The target is a DUF1525 domain-containing protein from a Gammaproteobacteria bacterium.

Target sequence: MSKVFRLVTVGVLLKLIAIESSASEYPELIEVFVNGSPPVIHHPSIEIHSYNVQNLGLTARTLSSQLSNLESVARRQATQRIEQDFESIKLALQAEIELHLLIDRYEIKTFPVSVVDEHLLIYGHIDIDSILTVWRQSSW

Starting minibinder sequence: NPILIVLEVLFELLLKEIEEEKKKGELDDEDYQAFSKVYRRVQKRLEKVYGKGYGVEDAEKDFPHFFKAFLRLLLVLV

The predicted pose of the binder on its target:
């Protein structure tokens, strides 16, 4: 009798847990990664972040633009550019490194990609309707 | 190579800030040793490869440990 009662109780509890897990209408977070200008995506119930992967290395490329062909002059030019805006440059580098760490953390292999709730990778889709369609199928 | 010049200047200025934070006691020895090791490896690598058309994207690919140590140090300074 107690073994049958425990099996019925566990079965009912597992169904209730599954029903509660499937009750979420929307994911909490979508992060979109593209090579180029990311689309502007808004949803009232979802936090959405978009990243331009081309921003990796952008700070160093910008600072190195049109430096002198003479090394000593180029070094003085670079020093002046960096010292003038050093706090802004540090923030830009921090943002580039954080983007790199996200790509590494999620083990992203190619672009474009969308990451849902920090664990579901959807390659090739960056529009909200396609992302939600795939997410709902995998949330099953 | 203009990208190498920028990276060297940037690294020197960050090193000065790291040394100032160490003097203030706001940076522990573990973080300082991590940066010093990464700094020496990056400087040696950049000297070796930039004469061959090596770009910033190649440096970022080759030095993931540098970017991790660099982020850790920026978070301490900010």
């Amino acid at each position: 009798m107690s073994k049958v009662f425990r099996l019925v109780t566990v079965g009912v509890l597992l169904k209730l847990i599954a029903i509660e897990s499937s009750a979420s209408e929307y994911p909490e977070l979508i992060e979109v990664f593209v090579n180029g200008s990311p689309p502007v995506i808004h949803h009232p119930s979802i936090e959405i972040h978009s990243y331009n992967v081309q921003n990796l290395g952008l700070t160093a490329r910008t600072l190195s633009s049109q430096l002198s062909n003479l090394e000593s002059v180029a070094r003085r030019q670079a020093t002046q550019r960096i010292e003038q805006d050093f706090e802004s440059i540090k923030l830009a580098l921090q943002a580039e490194i954080e983007l790199h760490l996200l790509i590494d953390r999620y083990e992203i292999k190619t672009f474009p990609v969308s990451v849902v709730d920090e664990h579901l990778l959807i390659y090739g889709h960056i529009d909200i309707d396609s992302i939600l369609t795939v997410w709902r199928q995998s949330s099953w | 190579n203009p990208i190498l010049i920028v990276l060297e200047v940037l690294f020197e200025l960050l090193l000065k800030e790291i040394e100032e934070e160490k003097k203030k006691g706001e940076l522990d020895d573990e973080d300082y040793q991590a940066f010093s090791k990464v700094y020496r490896r990056v400087q040696k690598r950049l000297e070796k490869v930039y004469g061959k058309g090596y770009g910033v994207e190649d440096a970022e690919k080759d030095f993931p440990h540098f970017f991790k140590a660099f982020l850790r140090l920026l978070l301490v300074l900010v």

All structures and binding outcomes described here come from computation, and none has been measured.

Round 1 introduces E17Y/L74F into the starting binder, which is the first parent sequence. In helix 1, E17 rests against target F86 and forms a salt bridge with K90, close to the like-charged E87. In helix 3, L74 contacts target K90, L93 and Q94. For this binder, the pair is predicted to hinder binding. The variant cannot be placed reliably on the target and is dropped. Loss of the salt bridge or crowding by the new rings could be responsible.

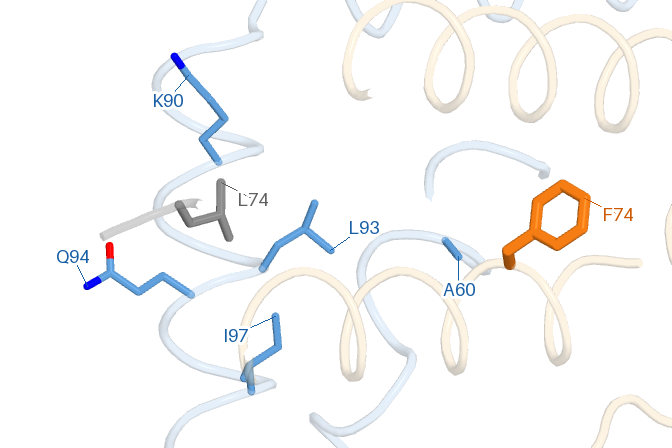
L74F near target K90, L93 and Q94, with the variant superimposed on the parent pose; close-ups show old side chains in gray, new ones in orange and target residues in blue. The close-ups each come from a single predicted structure, whose polar contacts are dashed; the text goes by what most predictions agree on, which may be fewer bonds.

Round 2 tests I5V/L13P, both in helix 1. I5 lies against target A74 and R75, and L13 against target I82, E83 and F86. Predicted binding deteriorates sharply, and no dependable pose emerges. Proline lacks the amide hydrogen that a helix needs and probably distorts this one, although the shorter valine may also contribute.

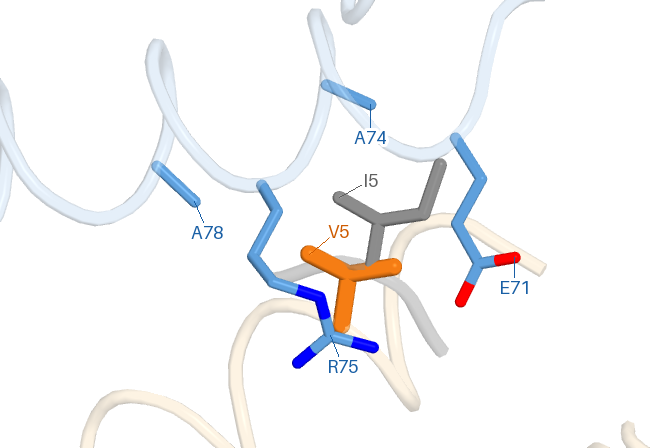
I5V beside target E71, A74, R75 and A78.

Round 3 combines L13M/F70I. L13 sits on target I82, E83 and F86, while F70 in helix 3 touches target I97. According to the structural model, binding is essentially unaffected, so the parent sequence stays. M13 keeps the same partners, as suits a flexible hydrophobic replacement. I70 has no persistent target contact, and binder F67 picks up target G57. The ring at position 70 appears dispensable.

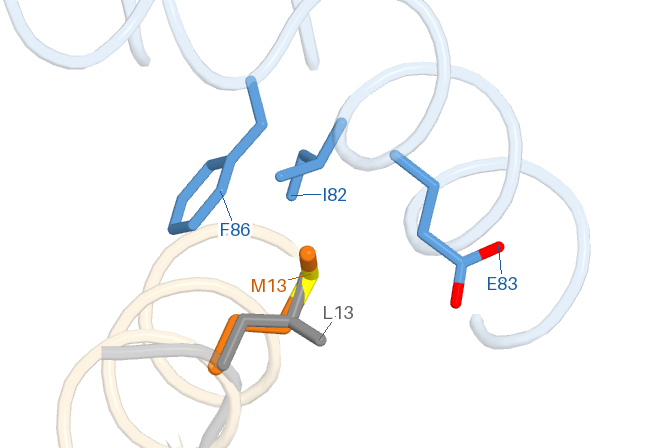
L13M with target I82, E83 and F86.

Round 4 makes L7T/V56L. L7 in helix 1 only grazes target A60, and V56 in helix 3 has no regular partner on the target. These mutations are predicted to be roughly binding-neutral and are not kept. Neither new side chain engages the target consistently, which probably explains the result. Elsewhere, binder P2 gains a backbone hydrogen bond to target S64, and binder E17 loses its packing against target F86.

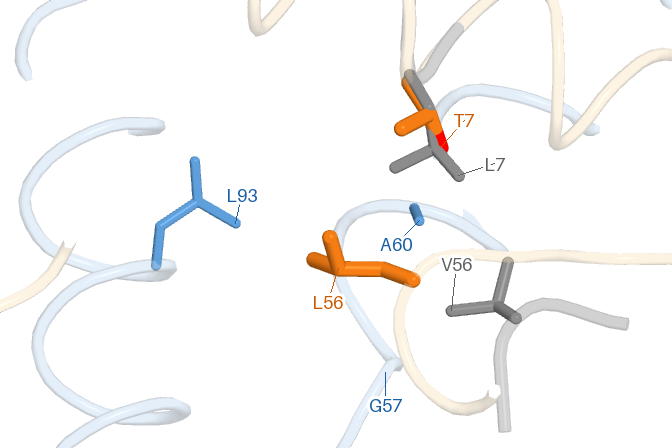
V56L and L7T near target G57, A60 and L93.

Round 5 examines E17L/L71M. E17 contacts target F86 and pairs with K90, while L71 in helix 3 meets target I97 and L101. Modelled binding falls steeply, leaving the binder without a well-defined pose. Methionine is a conservative substitute for leucine, so suspicion rests on the lost charge at position 17, but the pair does not separate the two effects.

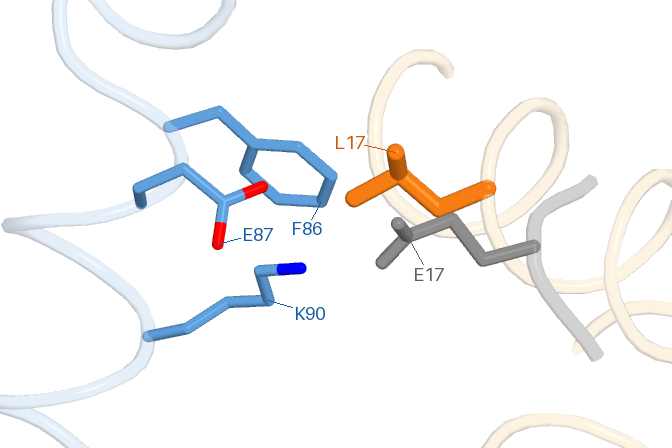
E17L near target F86, E87 and K90, with the variant superimposed on the parent pose.

Round 6 applies I5R/E17Y, replacing the isoleucine on target A74 and R75 and the glutamate paired with target K90. In the structural model, this greatly decreases binding, and the placement of the binder is uncertain. The drop exceeds that of round 1, which shares E17Y. Arginine next to target R75 may add charge repulsion to the loss of the salt bridge.

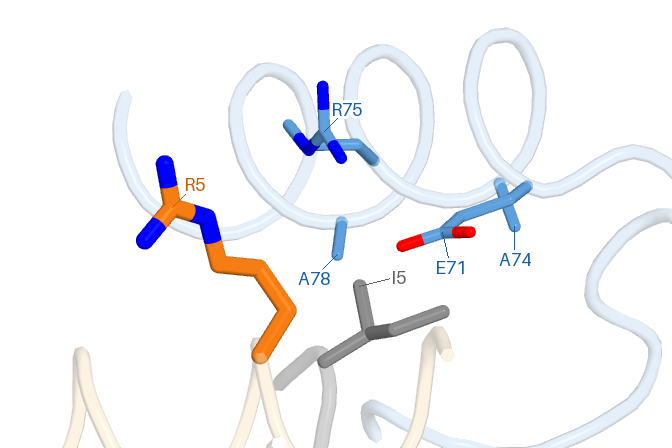
I5R beside target E71, A74, R75 and A78.

Round 7 tests L13F/L71D. L13 contacts target I82, E83 and F86, and L71 contacts target I97 and L101. The expected effect on binding is neutral, and the parent sequence is unchanged. F13 adds target T79 to the existing partners, D71 retains only target L101, and binder L10 gains target L63. Either the gains offset the loss, or neither position depends much on leucine.

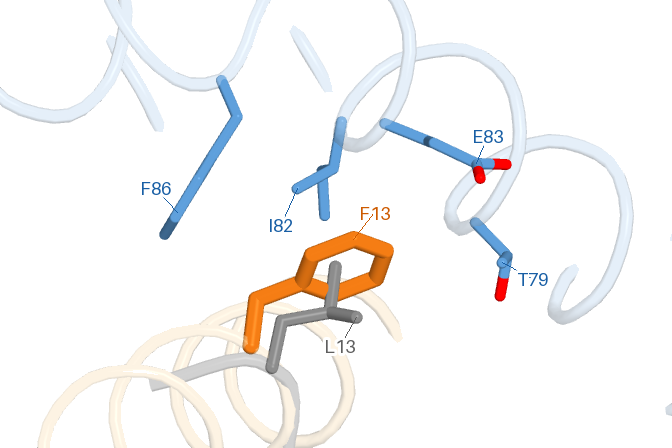
L13F with target T79, I82, E83 and F86.

Round 8 makes the single mutation L10F in helix 1, where the leucine packs against target I82 and L93. Predicted binding improves, and the variant becomes the parent sequence. F10 holds both contacts and extends to target F86, I89 and K90, although binder L14 loses target K90 and binder E17 loses target F86. The gain belongs to this mutation, most likely because the ring fills a largely hydrophobic patch that leucine only partly covers.

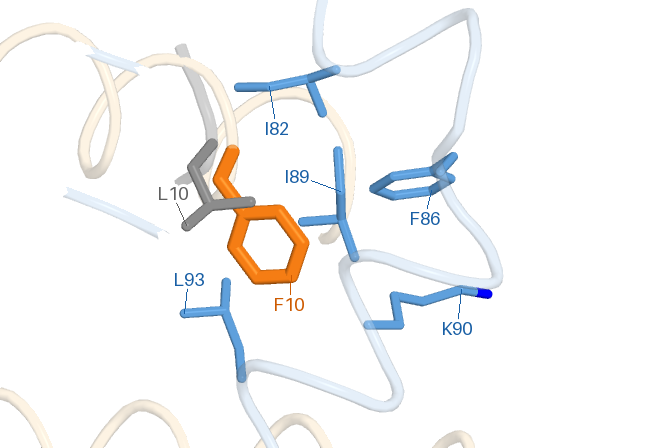
L10F among target I82, F86, I89, K90 and L93.

Round 9 introduces V9K/P64A. V9 in helix 1 lies against target R75, A78, T79 and I82, and P64 in helix 3 touches target H100. According to the model, binding decreases severely, with no reliable pose, and the variant is discarded. A long, charged lysine plausibly fits poorly in a snug site bordered by an arginine, though a role for P64A cannot be excluded.

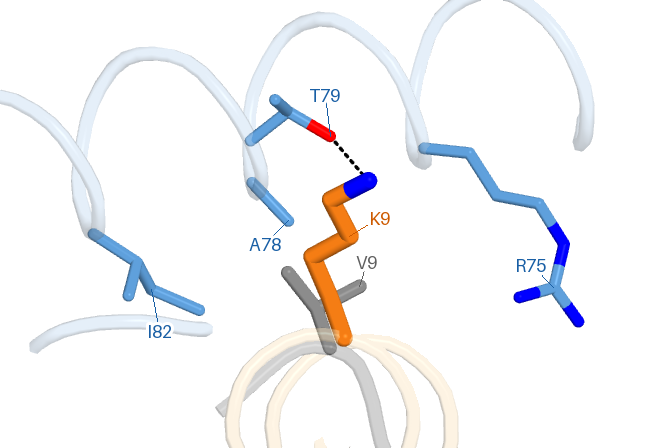
V9K with target R75, A78, T79 and I82.

Round 10 combines L71Q/L75H. L71 touches target I97 and L101, whereas L75, in the loop after helix 3, has no lasting target contact. For this binder, the pair is predicted to be about binding-neutral, and it is not adopted. Q71 lies against target E98 instead, and H75 forms hydrogen bonds with target Q94 and E98. The new polar contacts may simply balance the lost hydrophobic ones.

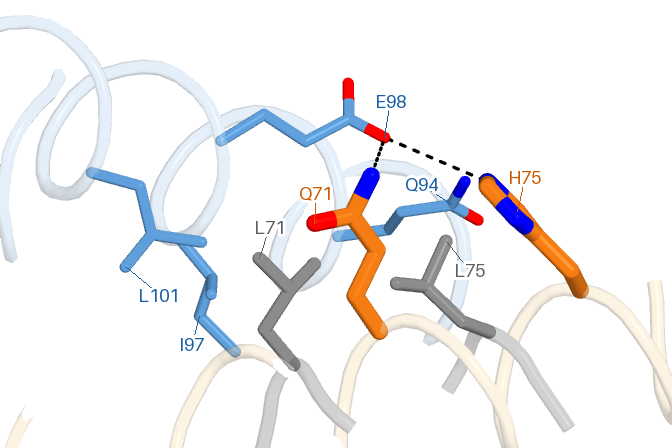
L71Q and L75H near target Q94, I97, E98 and L101.

Round 11 examines F67D/L74V in helix 3. F67 contacts target I97 and H100, and L74 contacts target Q94. Computed binding remains comparable, so the parent sequence stands. Neither replacement keeps a steady hold on the target, and the binder shifts position. The lost contacts do not account for the neutral result, though the altered pose may compensate for them.

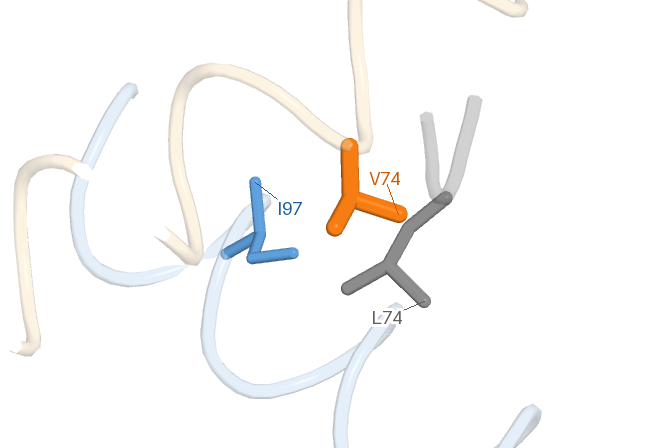
L74V near target I97, with the parent binder superimposed on the new pose.

Round 12 applies Y50R/L75H to two loop residues, neither in regular contact with the target. According to the structural model, binding increases, and both mutations are carried forward. H75 packs against target Q94 and hydrogen-bonds to Q94 and E98, while R50 comes near the like-charged target R75. Binder P2 and I3 gain target S64, and I3 also gains target A60. The histidine may help now that L71 is intact, but R50 or the added helix 1 packing could also be responsible.

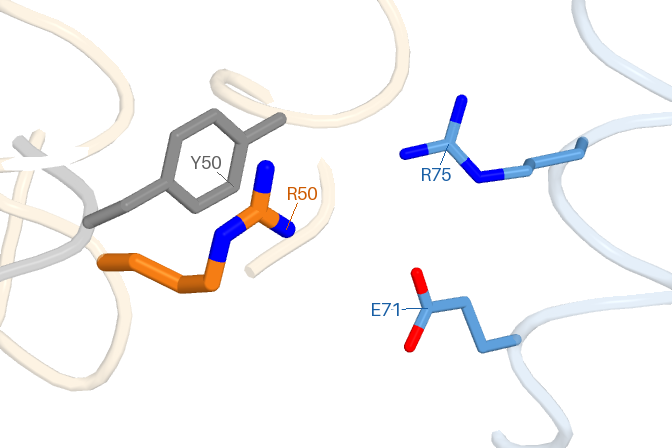
Y50R near target E71 and R75.

Round 13 tests A34E/A69G, in helices 2 and 3, where neither alanine has a consistent target partner. The pair is predicted to help binding and joins the parent sequence. The new residues also stay clear of the target. Binder E60 gains target R61 and binder F63 gains target A60 and L93, while the binder's I3, F10 and E12 lose contacts with target S64, K90 and R75, respectively. Direct contacts do not explain the gain, which may come from a change in how helix 3 settles.

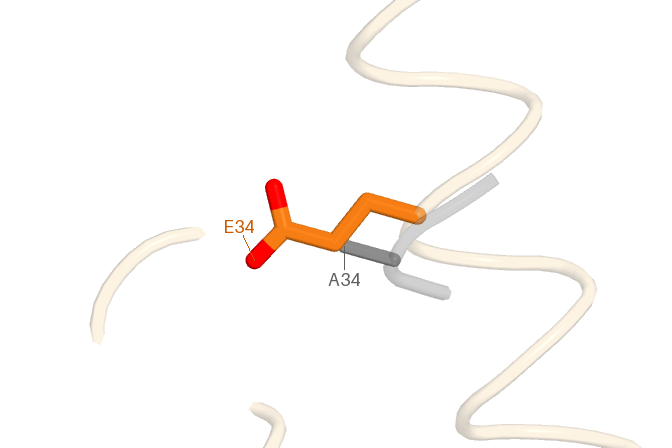
A34E, with no target residue close enough to be drawn.

Round 14 makes F63L/F67D in helix 3. F63 packs against target A60 and L93, and F67 against target L93 and I97. Modelled binding deteriorates, and the mutations are set aside. Both positions disengage, and the binder's E60, H65 and K68 lose contacts, despite gains at its F10, V56 and F70. F67D was tolerated in round 11, so the cost may lie in F63L, in removing both rings together, or in a greater reliance on F67 in this parent sequence.

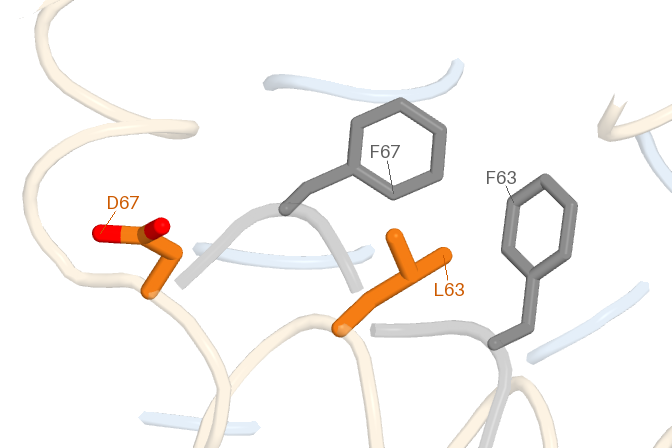
F63L and F67D, with the parent binder superimposed on the new pose and no target residue close enough to be drawn.

Round 15 combines L13A/P64L. L13 contacts target I82, E83 and F86, and P64 contacts target H100. In the structural model, the pair increases binding, giving a new parent sequence. A13 touches only target F86, while L64 lies against target E96 and I97. The pose shifts: binder I3 and I5 gain target S64 and E71, V6 trades target S64 for L67, V9 loses target R75, and E8 moves away from the like-charged target E71. Leucine may supply useful hydrophobic surface and alanine may leave room for the shift, but their contributions are not separated.

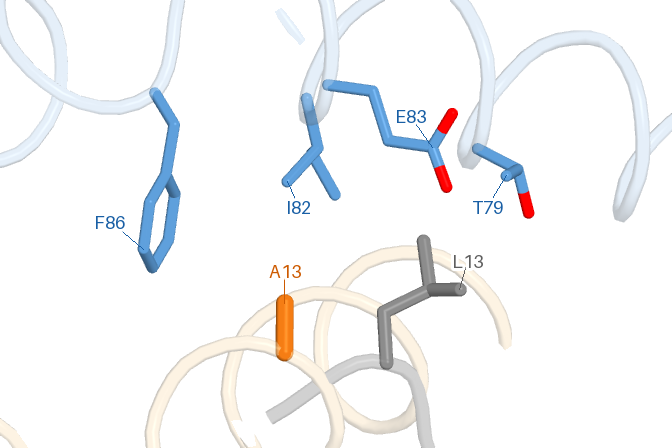
L13A with target T79, I82, E83 and F86.

Round 16 introduces E17V/L64Y. E17 touches target F86 and bridges to K90, and L64 rests on target E96 and I97. These mutations are predicted to hinder binding and are not retained. V17 keeps only target F86. Y64 reaches target I97, H100, L101 and D104, with a hydrogen bond to D104, but the pose moves and binder E60 loses its salt bridge to target R61. The loss of both salt bridges probably outweighs the tyrosine's broader contact.

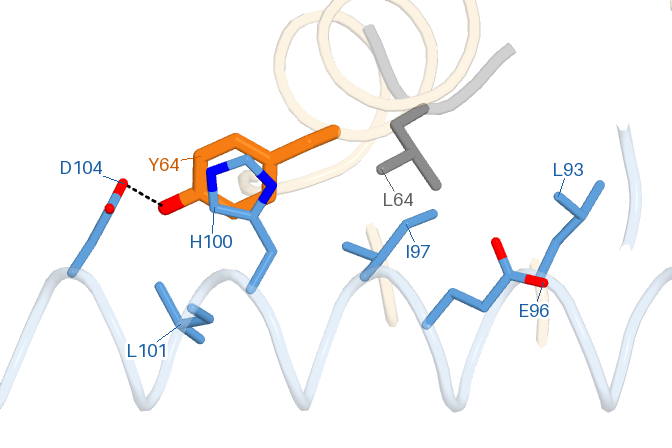
L64Y among target L93, E96, I97, H100, L101 and D104.

Round 17 tests E60I alone. This helix 3 glutamate packs against target G57, A60 and R61 and forms a salt bridge with R61. Predicted binding worsens, so the parent sequence is kept. I60 touches only target G57, while binder F63 loses target L63 and binder F67 loses target Q94. The charge pair probably helps hold helix 3 in place, a role that isoleucine cannot fill.

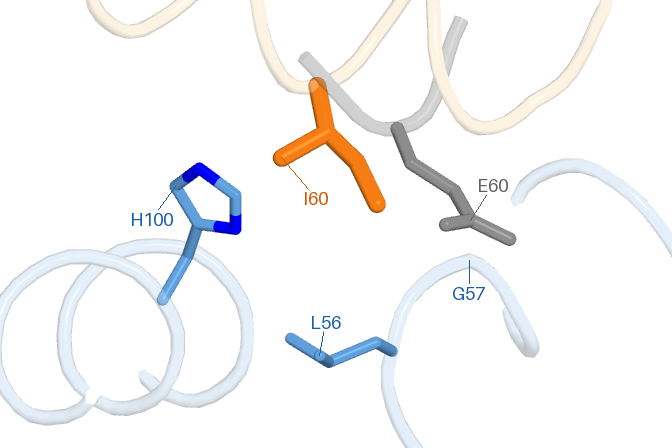
E60I near target L56, G57 and H100, with the parent binder superimposed on the new pose.

The best design is that of round 15, carrying L10F/L13A/A34E/Y50R/P64L/A69G/L75H. It is predicted to bind far better than the starting binder, and its interface is modelled with confidence.

Final sequence: NPILIVLEVFFEALLKEIEEEKKKGELDDEDYQEFSKVYRRVQKRLEKVRGKGYGVEDAEKDFLHFFKGFLRLLHVLV

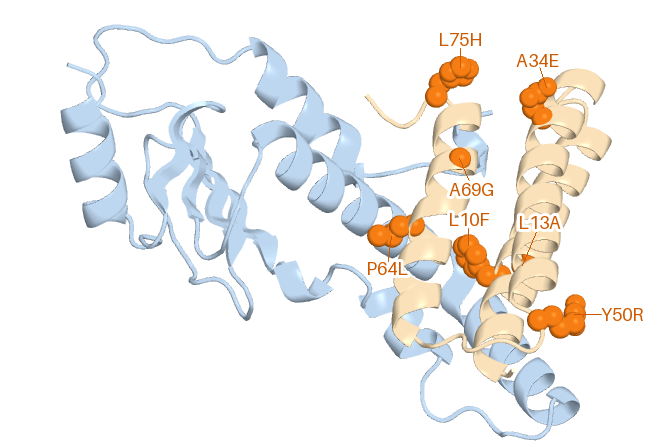
The final complex, with the target in pale blue, the binder in pale orange and side chains that differ from the start as orange spheres.

For this target, the predictions favor two binder helices with hydrophobic faces flanked by acidic residues. On helix 1, the clearest preference is for phenylalanine at position 10, against target I82, F86, I89, K90 and L93. The aliphatic I5, V6 and V9 extend this face over target L63, L67, A74 and A78. On helix 3, F63, L64 and F67 cover the surface around target L93 and I97, though their individual contributions are unresolved. Glutamates at binder positions 8, 17 and 60 pair with target R75, K90 and R61. The evidence is direct for E60, consistent but from paired mutations for E17, and only structural for E8.

Binder position 13 accommodates side chains from alanine to phenylalanine, and position 71 accepts polar residues in the pairs tested. The predictions disfavor hydrophobic replacement of E17 or E60 and joint removal of the rings at 63 and 67. With less certainty, because the mutations came in pairs, they also disfavor proline in the middle of helix 1 and positive charges at positions 5 and 9, near target R75.